Target, carbonic anhydrase from Methylococcaceae: MNQNFTLLACLTIFSQVLNPTEAFAADGHADPHWTYEEQESWGELKDQLYKPPFPYAECGIGQKQSPVNIEPGSTVRVEKIDELQPNYMEIPLSLTNNGHTIRANTSRGKLNFGNNEYDLVQFHFHAPSEHLLNGVAYPLEIHFVNGTADGRMAVLGVLVKAGAHNPAFQEILEQSPKHIGDTSNPPLMIRPARLLPEHTQHFYTYAGSLTTPPCSEGVQWFVLQDILEVSEQQIRDFNSKFYHDNARAEQKLNGRVLDAH

Starting minibinder, 83 residues: SLSLSGKGMTLEEFEEVLVEFEKALDIMFRLLAVAEQNLRQDLASPASSEEGIEKVRKRIARHKAIIAQIRQDRANVIRDFLS

Predicted structure:
Amino acid sequence: MNQNFTLLACLTIFSQVLNPTEAFAADGHADPHWTYEEQESWGELKDQLYKPPFPYAECGIGQKQSPVNIEPGSTVRVEKIDELQPNYMEIPLSLTNNGHTIRANTSRGKLNFGNNEYDLVQFHFHAPSEHLLNGVAYPLEIHFVNGTADGRMAVLGVLVKAGAHNPAFQEILEQSPKHIGDTSNPPLMIRPARLLPEHTQHFYTYAGSLTTPPCSEGVQWFVLQDILEVSEQQIRDFNSKFYHDNARAEQKLNGRVLDAH
Amino acid sequence: SLSLSGKGMTLEEFEEVLVEFEKALDIMFRLLAVAEQNLRQDLASPASSEEGIEKVRKRIARHKAIIAQIRQDRANVIRDFLS
Repeated sequence: MNQNFTLLACLTIFSQVLNPTEAFAADGHADPHWTYEEQESWGELKDQLYKPPFPYAECGIGQKQSPVNIEPGSTVRVEKIDELQPNYMEIPLSLTNNGHTIRANTSRGKLNFGNNEYDLVQFHFHAPSEHLLNGVAYPLEIHFVNGTADGRMAVLGVLVKAGAHNPAFQEILEQSPKHIGDTSNPPLMIRPARLLPEHTQHFYTYAGSLTTPPCSEGVQWFVLQDILEVSEQQIRDFNSKFYHDNARAEQKLNGRVLDAH
Repeated sequence: SLSLSGKGMTLEEFEEVLVEFEKALDIMFRLLAVAEQNLRQDLASPASSEEGIEKVRKRIARHKAIIAQIRQDRANVIRDFLS
């Protein structure tokens, strides 16, 4: 069990979410700044010549990286039915622009799968989608990041297409801060379940990673089969006001076979 | 951070710097090995694009250049310490 490694990955996620400048090490080395433009080089990033370890080496060395191309015809259908239950209750709206995404800060919510219960940590947005379906990218992907006290992590991924207007997403668009580093805390509530498709019982699942540095493995992915709709205008507004190219490229499966439920 | 010059180092400091060079080279060799495996897979796959193959070739070239730089810096530190 890589509990200590998984705990470190969880702490890194929390540090990036809550305090992006807290990565500075005791020996004077800070974790390197990264961008999506240099994603091919994440594994070799450092803020000094080779002296400190390459802190994001797992991005290049890891054999179970995310995102992946999902080919439903190559999945294994699981006959034992463990239900996936995202119990994402109403929360105060809190939105941070962290320079890589718009992140919703969360105070409660659960994801249940079989005997596993995870706490909702945050959710955030990518444009275009990170996961592909039969090689096709979607306009957006939403990641609900879930974790346990002992450091296990699960990410629920929702692919998004143009269609019906989504009022919950509209509230996020209107309330999100445009300036990197800002947090908006309007006196409003949001129900994260309204950013899920109607049916959540069908999904793909596989062992993967965070899709941003440090790209830590040990993440259980759940990618819903049903696609969420938002309007074309909502997609254009997200792209023009916030992000239009904050997606990591697909990673090799390296022998992984996705389970389909 | 450790100095890149070997002049004025104690033996203990010199040994520690050599350990850090070996750690960095180990990581870089592992990065290179994965990139070379990815290139072999891409060249064997009819689904691979020319752009994708070129990206992996550029990654391999970068890794080789970084390895060469680390080796040169290690050689410089060794020379300075022994001089």

The site combines a nonpolar patch with charged surroundings. On binder helix 1, Ile27 and Met28 rest against target Phe54, Arg30 against target Ile61, and Leu31 across target Gly43, Gly60 and Ile61. Further along, binder Asn38 touches target Lys252, and binder Asp42 forms a salt bridge with it. Binder helix 2 presents Arg59, Arg62, His63 and Ile66 to an acidic stretch containing target Glu40, Ser41 and Glu44. All structures and binding outcomes here are computed predictions, not measurements.

## Candidate 1: D42P

D42P replaces the binder aspartate that pairs with target Lys252. The candidate ranks far worse than the starting design. Pro42 makes no lasting contact and the binder repositions, with its Gln41 gaining a backbone hydrogen bond to Lys252. Either the lost charge or proline's tendency to disrupt helices could be responsible.

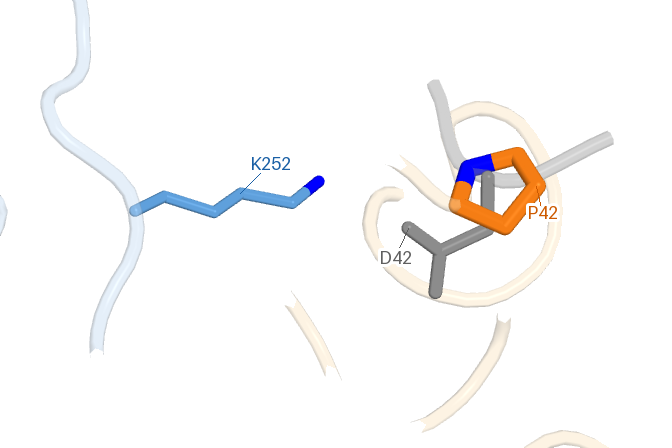
D42P beside target Lys252, with the old side chain gray, the new one orange and the target blue. The close-ups each come from a single predicted structure, whose polar contacts are dashed; some don't hold up in repeat predictions, and the text doesn't count them.

## Candidate 2: S3I, E20W, F21R

Of these binder positions, only Glu20 reaches the target, grazing Lys51. The ranking is essentially unchanged, and the start remains the running best. Trp20 lies against target Lys51 and Pro52, and binder Leu31 picks up target Glu44, while Ile3 and Arg21 stay unengaged. The added contact brings no net benefit in this combination.

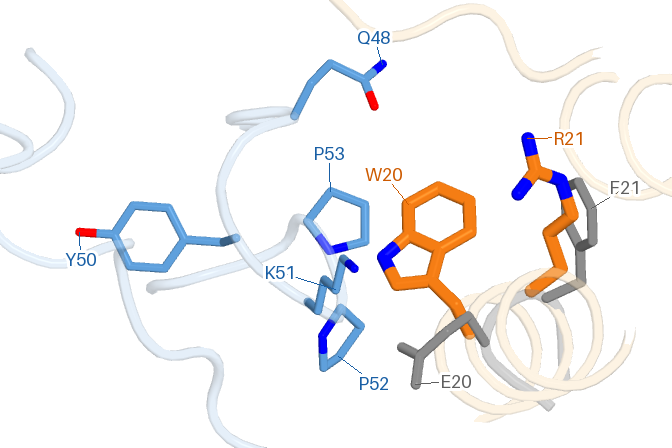
E20W and F21R with target Gln48, Tyr50, Lys51, Pro52 and Pro53.

## Candidate 3: L2A, L4V, D42S

Binder loop residues Leu2 and Leu4 have no regular partners, whereas Asp42 bridges to target Lys252. The calculation strongly disfavors the set. The binder moves, and Ser42 only brushes the lysine. Losing this bridge again, now without proline, suggests the charge matters, although the loop mutations may contribute.

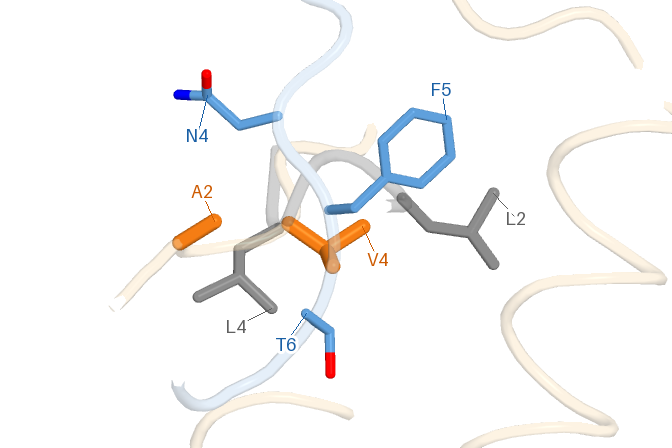
L4V and L2A near target Asn4, Phe5 and Thr6, with the old binder overlaid on the new pose.

## Candidate 4: A24I, K55S, I70Y

Binder Ala24 skims target Phe54, Lys55 skims target Glu40, and Ile70 has no consistent contact. This candidate ranks about level and is not kept. Ile24 meets target Pro53 and Phe54, and Tyr70 touches Phe54 while hydrogen bonding to target Lys46. Binder Gln41 also bonds to target Asn254, but Ile66 leaves target Glu44. Gains and losses may cancel.

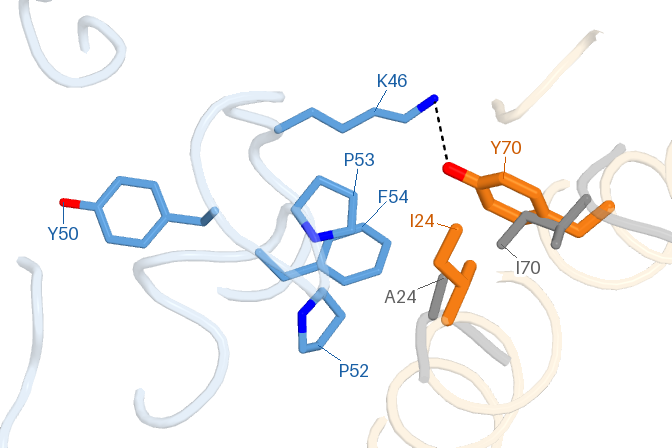
A24I and I70Y with target Lys46, Pro53 and Phe54.

## Candidate 5: L2I, L4V, I27F

Two unengaged binder leucines change along with Ile27, which sits against target Phe54. The result ranks far worse. The binder cannot be placed reliably, so there are no new contacts to interpret. Crowding by the larger ring at position 27 is plausible, but that mutation is not tested alone.

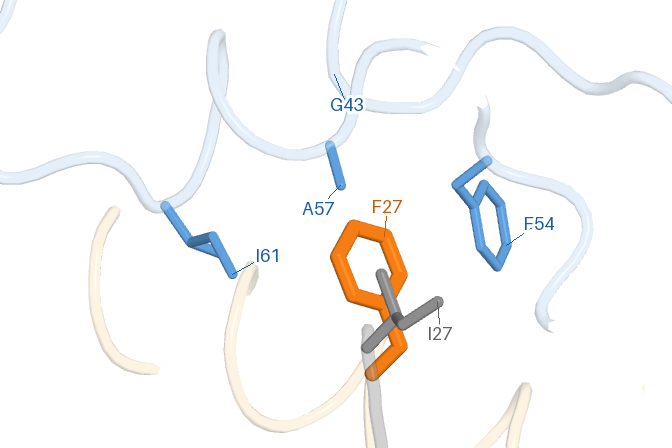
I27F among target Gly43, Phe54, Ala57 and Ile61.

## Candidate 6: I66P

Binder Ile66, in helix 2, leans on target Glu44. With proline there, the modelled interaction gets weaker. That contact disappears, though binder Ile27, Gln37 and Arg59 gain contacts with target Ala57, Gln63 and Glu40, respectively. Proline lacks the backbone hydrogen bond donor a helix uses, so distortion probably adds to the cost.

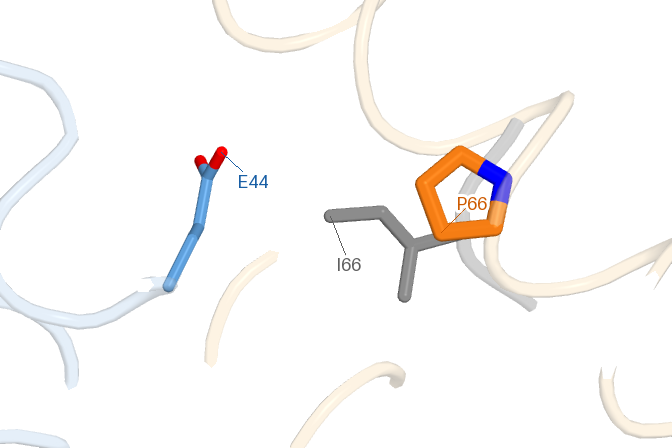
I66P beside target Glu44.

## Candidate 7: R62D

Binder Arg62 hydrogen bonds to the target's Glu40 backbone and Ser41, and forms a salt bridge with its Glu44. R62D is heavily disfavored. Asp62 puts negative charge near Glu44, and the binder settles differently, its Ser1 gaining a backbone hydrogen bond to target Gln48. Trading a polar network for repulsion likely explains the drop.

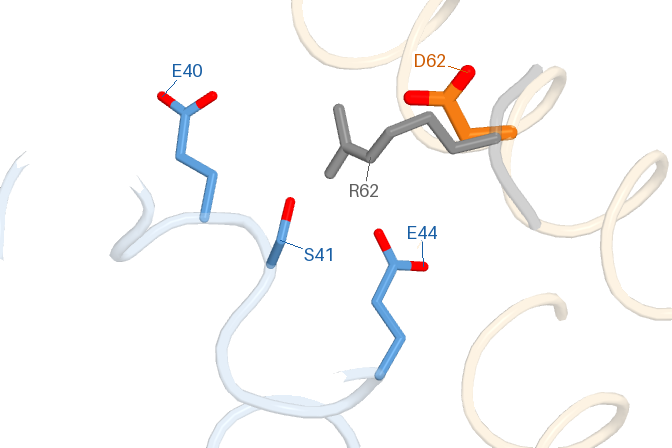
R62D facing target Glu40, Ser41 and Glu44.

## Candidate 8: E20F

Binder Glu20 makes only glancing contact with target Lys51. E20F ranks better and becomes the running best. Phe20 lies against target Lys51 and Pro53. In an adjusted pose, binder Ala24 reaches target Pro53, Leu31 reaches target Glu44, and Arg59 bonds to the target's Glu40 backbone. An aromatic face probably suits the proline ring and the lysine's hydrocarbon stem, although tryptophan gave no net gain alongside other mutations.

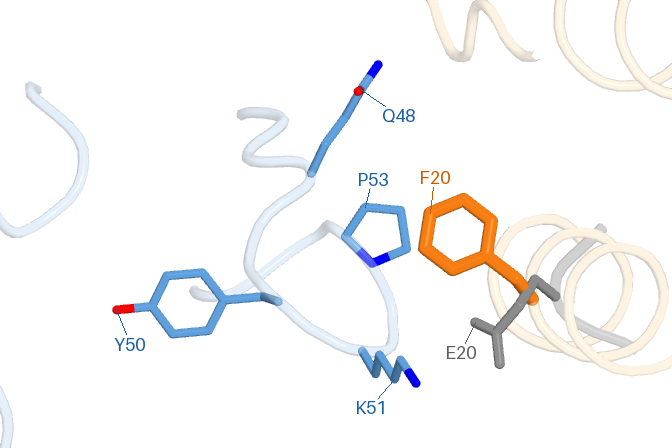
E20F with target Gln48, Tyr50, Lys51 and Pro53.

## Candidate 9: R30V, V34I, I66Y

In the running best, binder Arg30 and Val34 touch target Ile61, and Ile66 touches target Glu44. The modelled interaction gets much weaker. No dependable arrangement emerges. Reshaping the surface over Ile61 or adding bulk beside Glu44 could spoil the fit, but the effects cannot be separated.

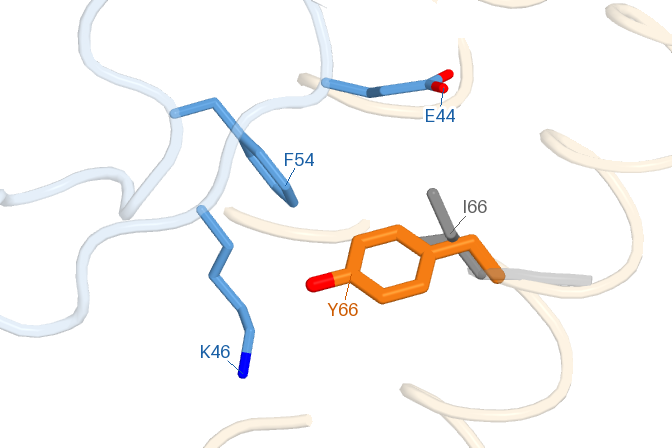
I66Y near target Glu44, Lys46 and Phe54, with the variant overlaid on the earlier pose.

## Candidate 10: F20Y, A24L, L31I

Binder Phe20 contacts target Lys51 and Pro53, Ala24 shares that proline, and Leu31 covers target Gly43, Glu44, Gly60 and Ile61. Together the mutations rank far worse, and the binder's placement is uncertain. Glycines let a partner approach the backbone closely, so isoleucine's different branching may fit poorly there. The larger side chains at 20 and 24 are also suspects.

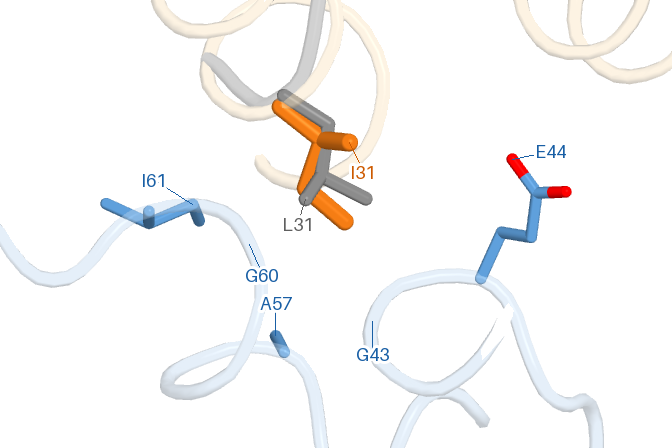
L31I near target Gly43, Glu44, Gly60 and Ile61, with the variant overlaid on the earlier pose.

## Candidate 11: L2H, K55A, H63Y

Binder Leu2 now nestles among target Lys46, Gln48 and Pro53. Lys55 grazes target Glu40, and His63 hydrogen bonds to target Glu44. The calculation strongly disfavors these three mutations. Tyr63 keeps the histidine's contacts, but His2 and Ala55 are disengaged. The binder slides, bringing Ile27 to target Ala57 while Arg59 and Arg62 lose their bonds to the target's Glu40 backbone. Losing a nonpolar anchor at position 2 is one possible cause.

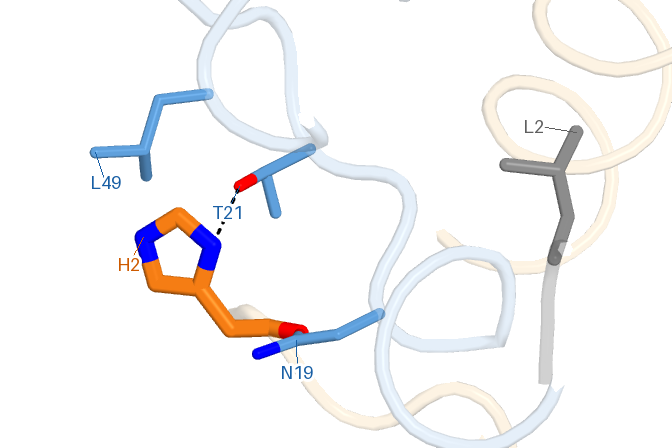
L2H with target Asn19, Thr21 and Leu49, with the old binder overlaid on the new pose.

## Candidate 12: F20H, I27T, L31F

Binder Phe20 meets target Lys51 and Pro53, Ile27 meets target Pro52, Phe54 and Ile61, and Leu31 covers the glycine patch. This candidate ranks far worse. His20 retains Pro53 and bonds to target Gln48, Thr27 retains only Phe54, and Phe31 extends to target Phe54 and Ala57. The binder is displaced, costing Arg59 its bond to the target's Glu40 backbone and Arg62 its bond to target Ser41. The ring at 31 may act as a wedge.

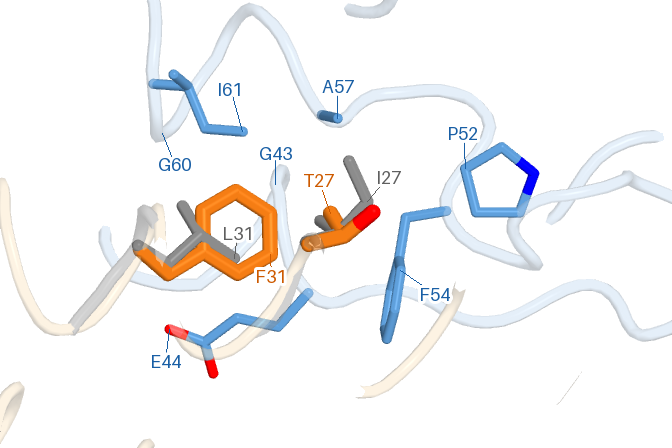
L31F and I27T near target Gly43, Phe54, Ala57 and Ile61, with the old binder overlaid on the new pose.

## Candidate 13: I27E, D42E, I70M

Binder Ile27 sits among target Pro52, Phe54 and Ile61, Asp42 pairs with target Lys252, and Ile70 just reaches Phe54. The modelled interaction becomes far weaker, with no trustworthy geometry to inspect. Burying a charge at 27 is a likely penalty, though the longer acid at 42 or the methionine could also matter.

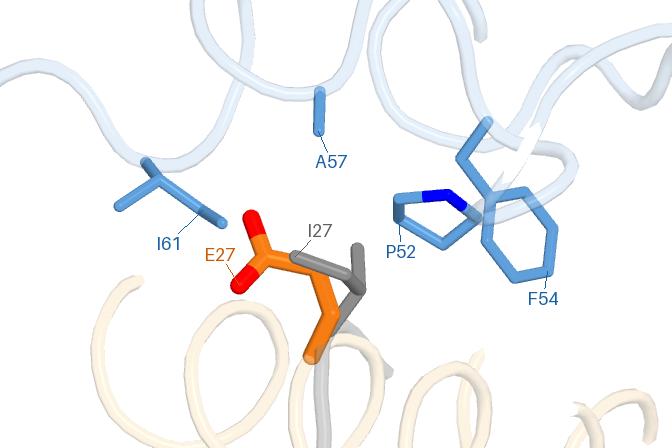
I27E near target Pro52, Phe54, Ala57 and Ile61, with the variant overlaid on the earlier pose.

## Candidate 14: L2F, I27T, Q69E

Binder Leu2 touches target Lys46, Gln48 and Pro53, Ile27 occupies the nonpolar patch, and Gln69 lacks a partner. The calculation favors this set, and all three mutations join the running best. Phe2 keeps the leucine's neighbors, Thr27 keeps only target Phe54, and Glu69 forms a salt bridge with target Lys46. Target Gln48 gains a backbone hydrogen bond with binder Ser3 and contact with binder Phe20, while Leu31 lets go of target Glu44. The bridge and a better seated loop may both help. Threonine is evidently tolerated at 27 here, which points toward the other mutations in candidate 12.

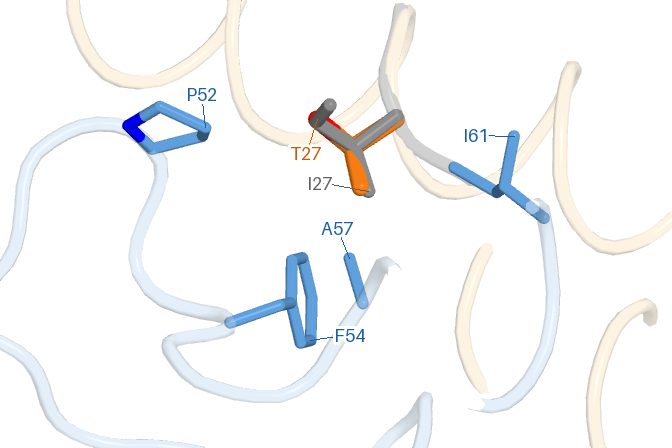
I27T with target Pro52, Phe54, Ala57 and Ile61.

## Candidate 15: S3E, V17A, K23D

Binder Ser3 has a backbone hydrogen bond to target Gln48, Val17 is unengaged, and Lys23 rests on target Pro52. The modelled interaction gets stronger, and these mutations are carried forward. Glu3 and Asp23 keep the same partners and Ala17 has none, so contacts do not explain the gain. Added negative charge may complement target Lys46 and Lys51 from a distance.

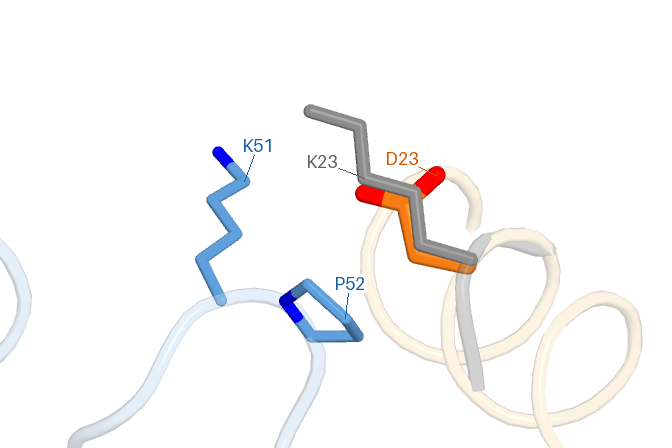
K23D beside target Lys51 and Pro52.

## Candidate 16: F2L, E3S, F20E

These mutations restore starting residues where binder Phe2, Glu3 and Phe20 gather around target Gln48, with both rings also on target Pro53. The candidate ranks worse and is dropped. Leu2 makes only faint contact and Ser3 disengages, while Glu20 forms a salt bridge with target Lys51. Binder Thr27 replaces Asp23 against target Pro52, and Gln41 reaches target Lys252. The new contacts apparently cannot compensate for the loosened grip on this target loop.

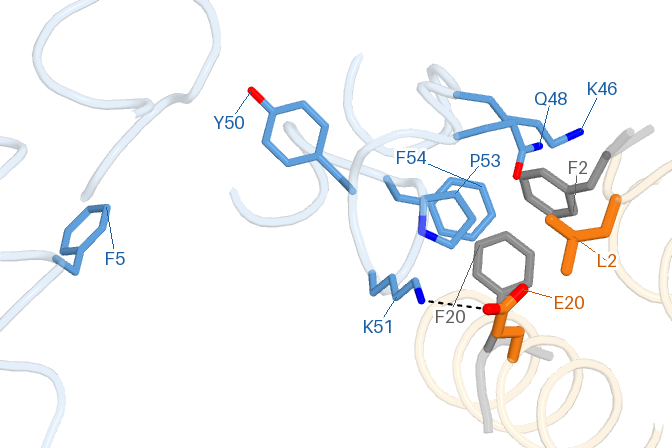
F2L and F20E with target Lys46, Gln48, Lys51 and Pro53.

## The resulting design

Candidate 15 is the overall best and ranks far better than the start. It carries L2F, S3E, V17A, E20F, K23D, I27T and Q69E, and its interface is predicted with confidence.

Final sequence: SFELSGKGMTLEEFEEALVFFEDALDTMFRLLAVAEQNLRQDLASPASSEEGIEKVRKRIARHKAIIAEIRQDRANVIRDFLS

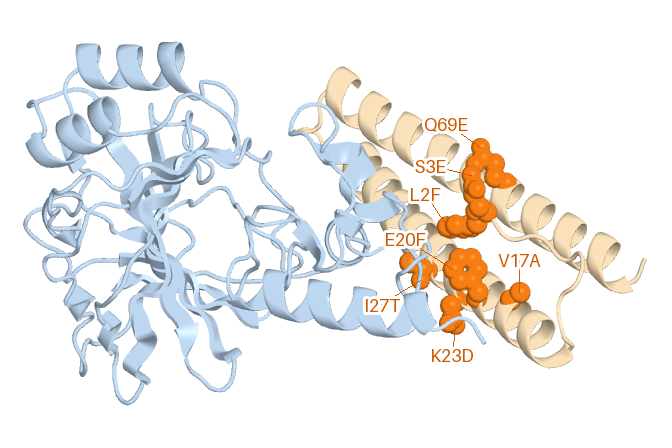
The final complex, with the target pale blue, the binder pale orange and side chains that differ from the start as orange spheres.

## What this target wants

The predictions favor nonpolar cover for the target loop around Gln48 and Pro53, supplied by phenylalanines at binder positions 2 and 20. Only E20F shows a benefit in isolation. Acids at binder positions 3, 23 and 69 belong to favored combinations, though the Glu69 bridge does not persist in the final interface.

In the center, the favored binder has Thr27 and Met28 against target Phe54, Leu31 over the target glycines, and Arg30 and Val34 against target Ile61. Around it, charges match: binder Asp42 pairs with target Lys252, while binder Arg59 and Arg62, supported by His63 and Ile66, engage target Glu40 and Glu44.

The calculation disfavors proline at helical positions 42 and 66 and an acid at 62. On the less direct evidence of combined mutations, it also argues against bulk or charge at 27, replacing Leu31, histidine at 2 and removing the charge at 42.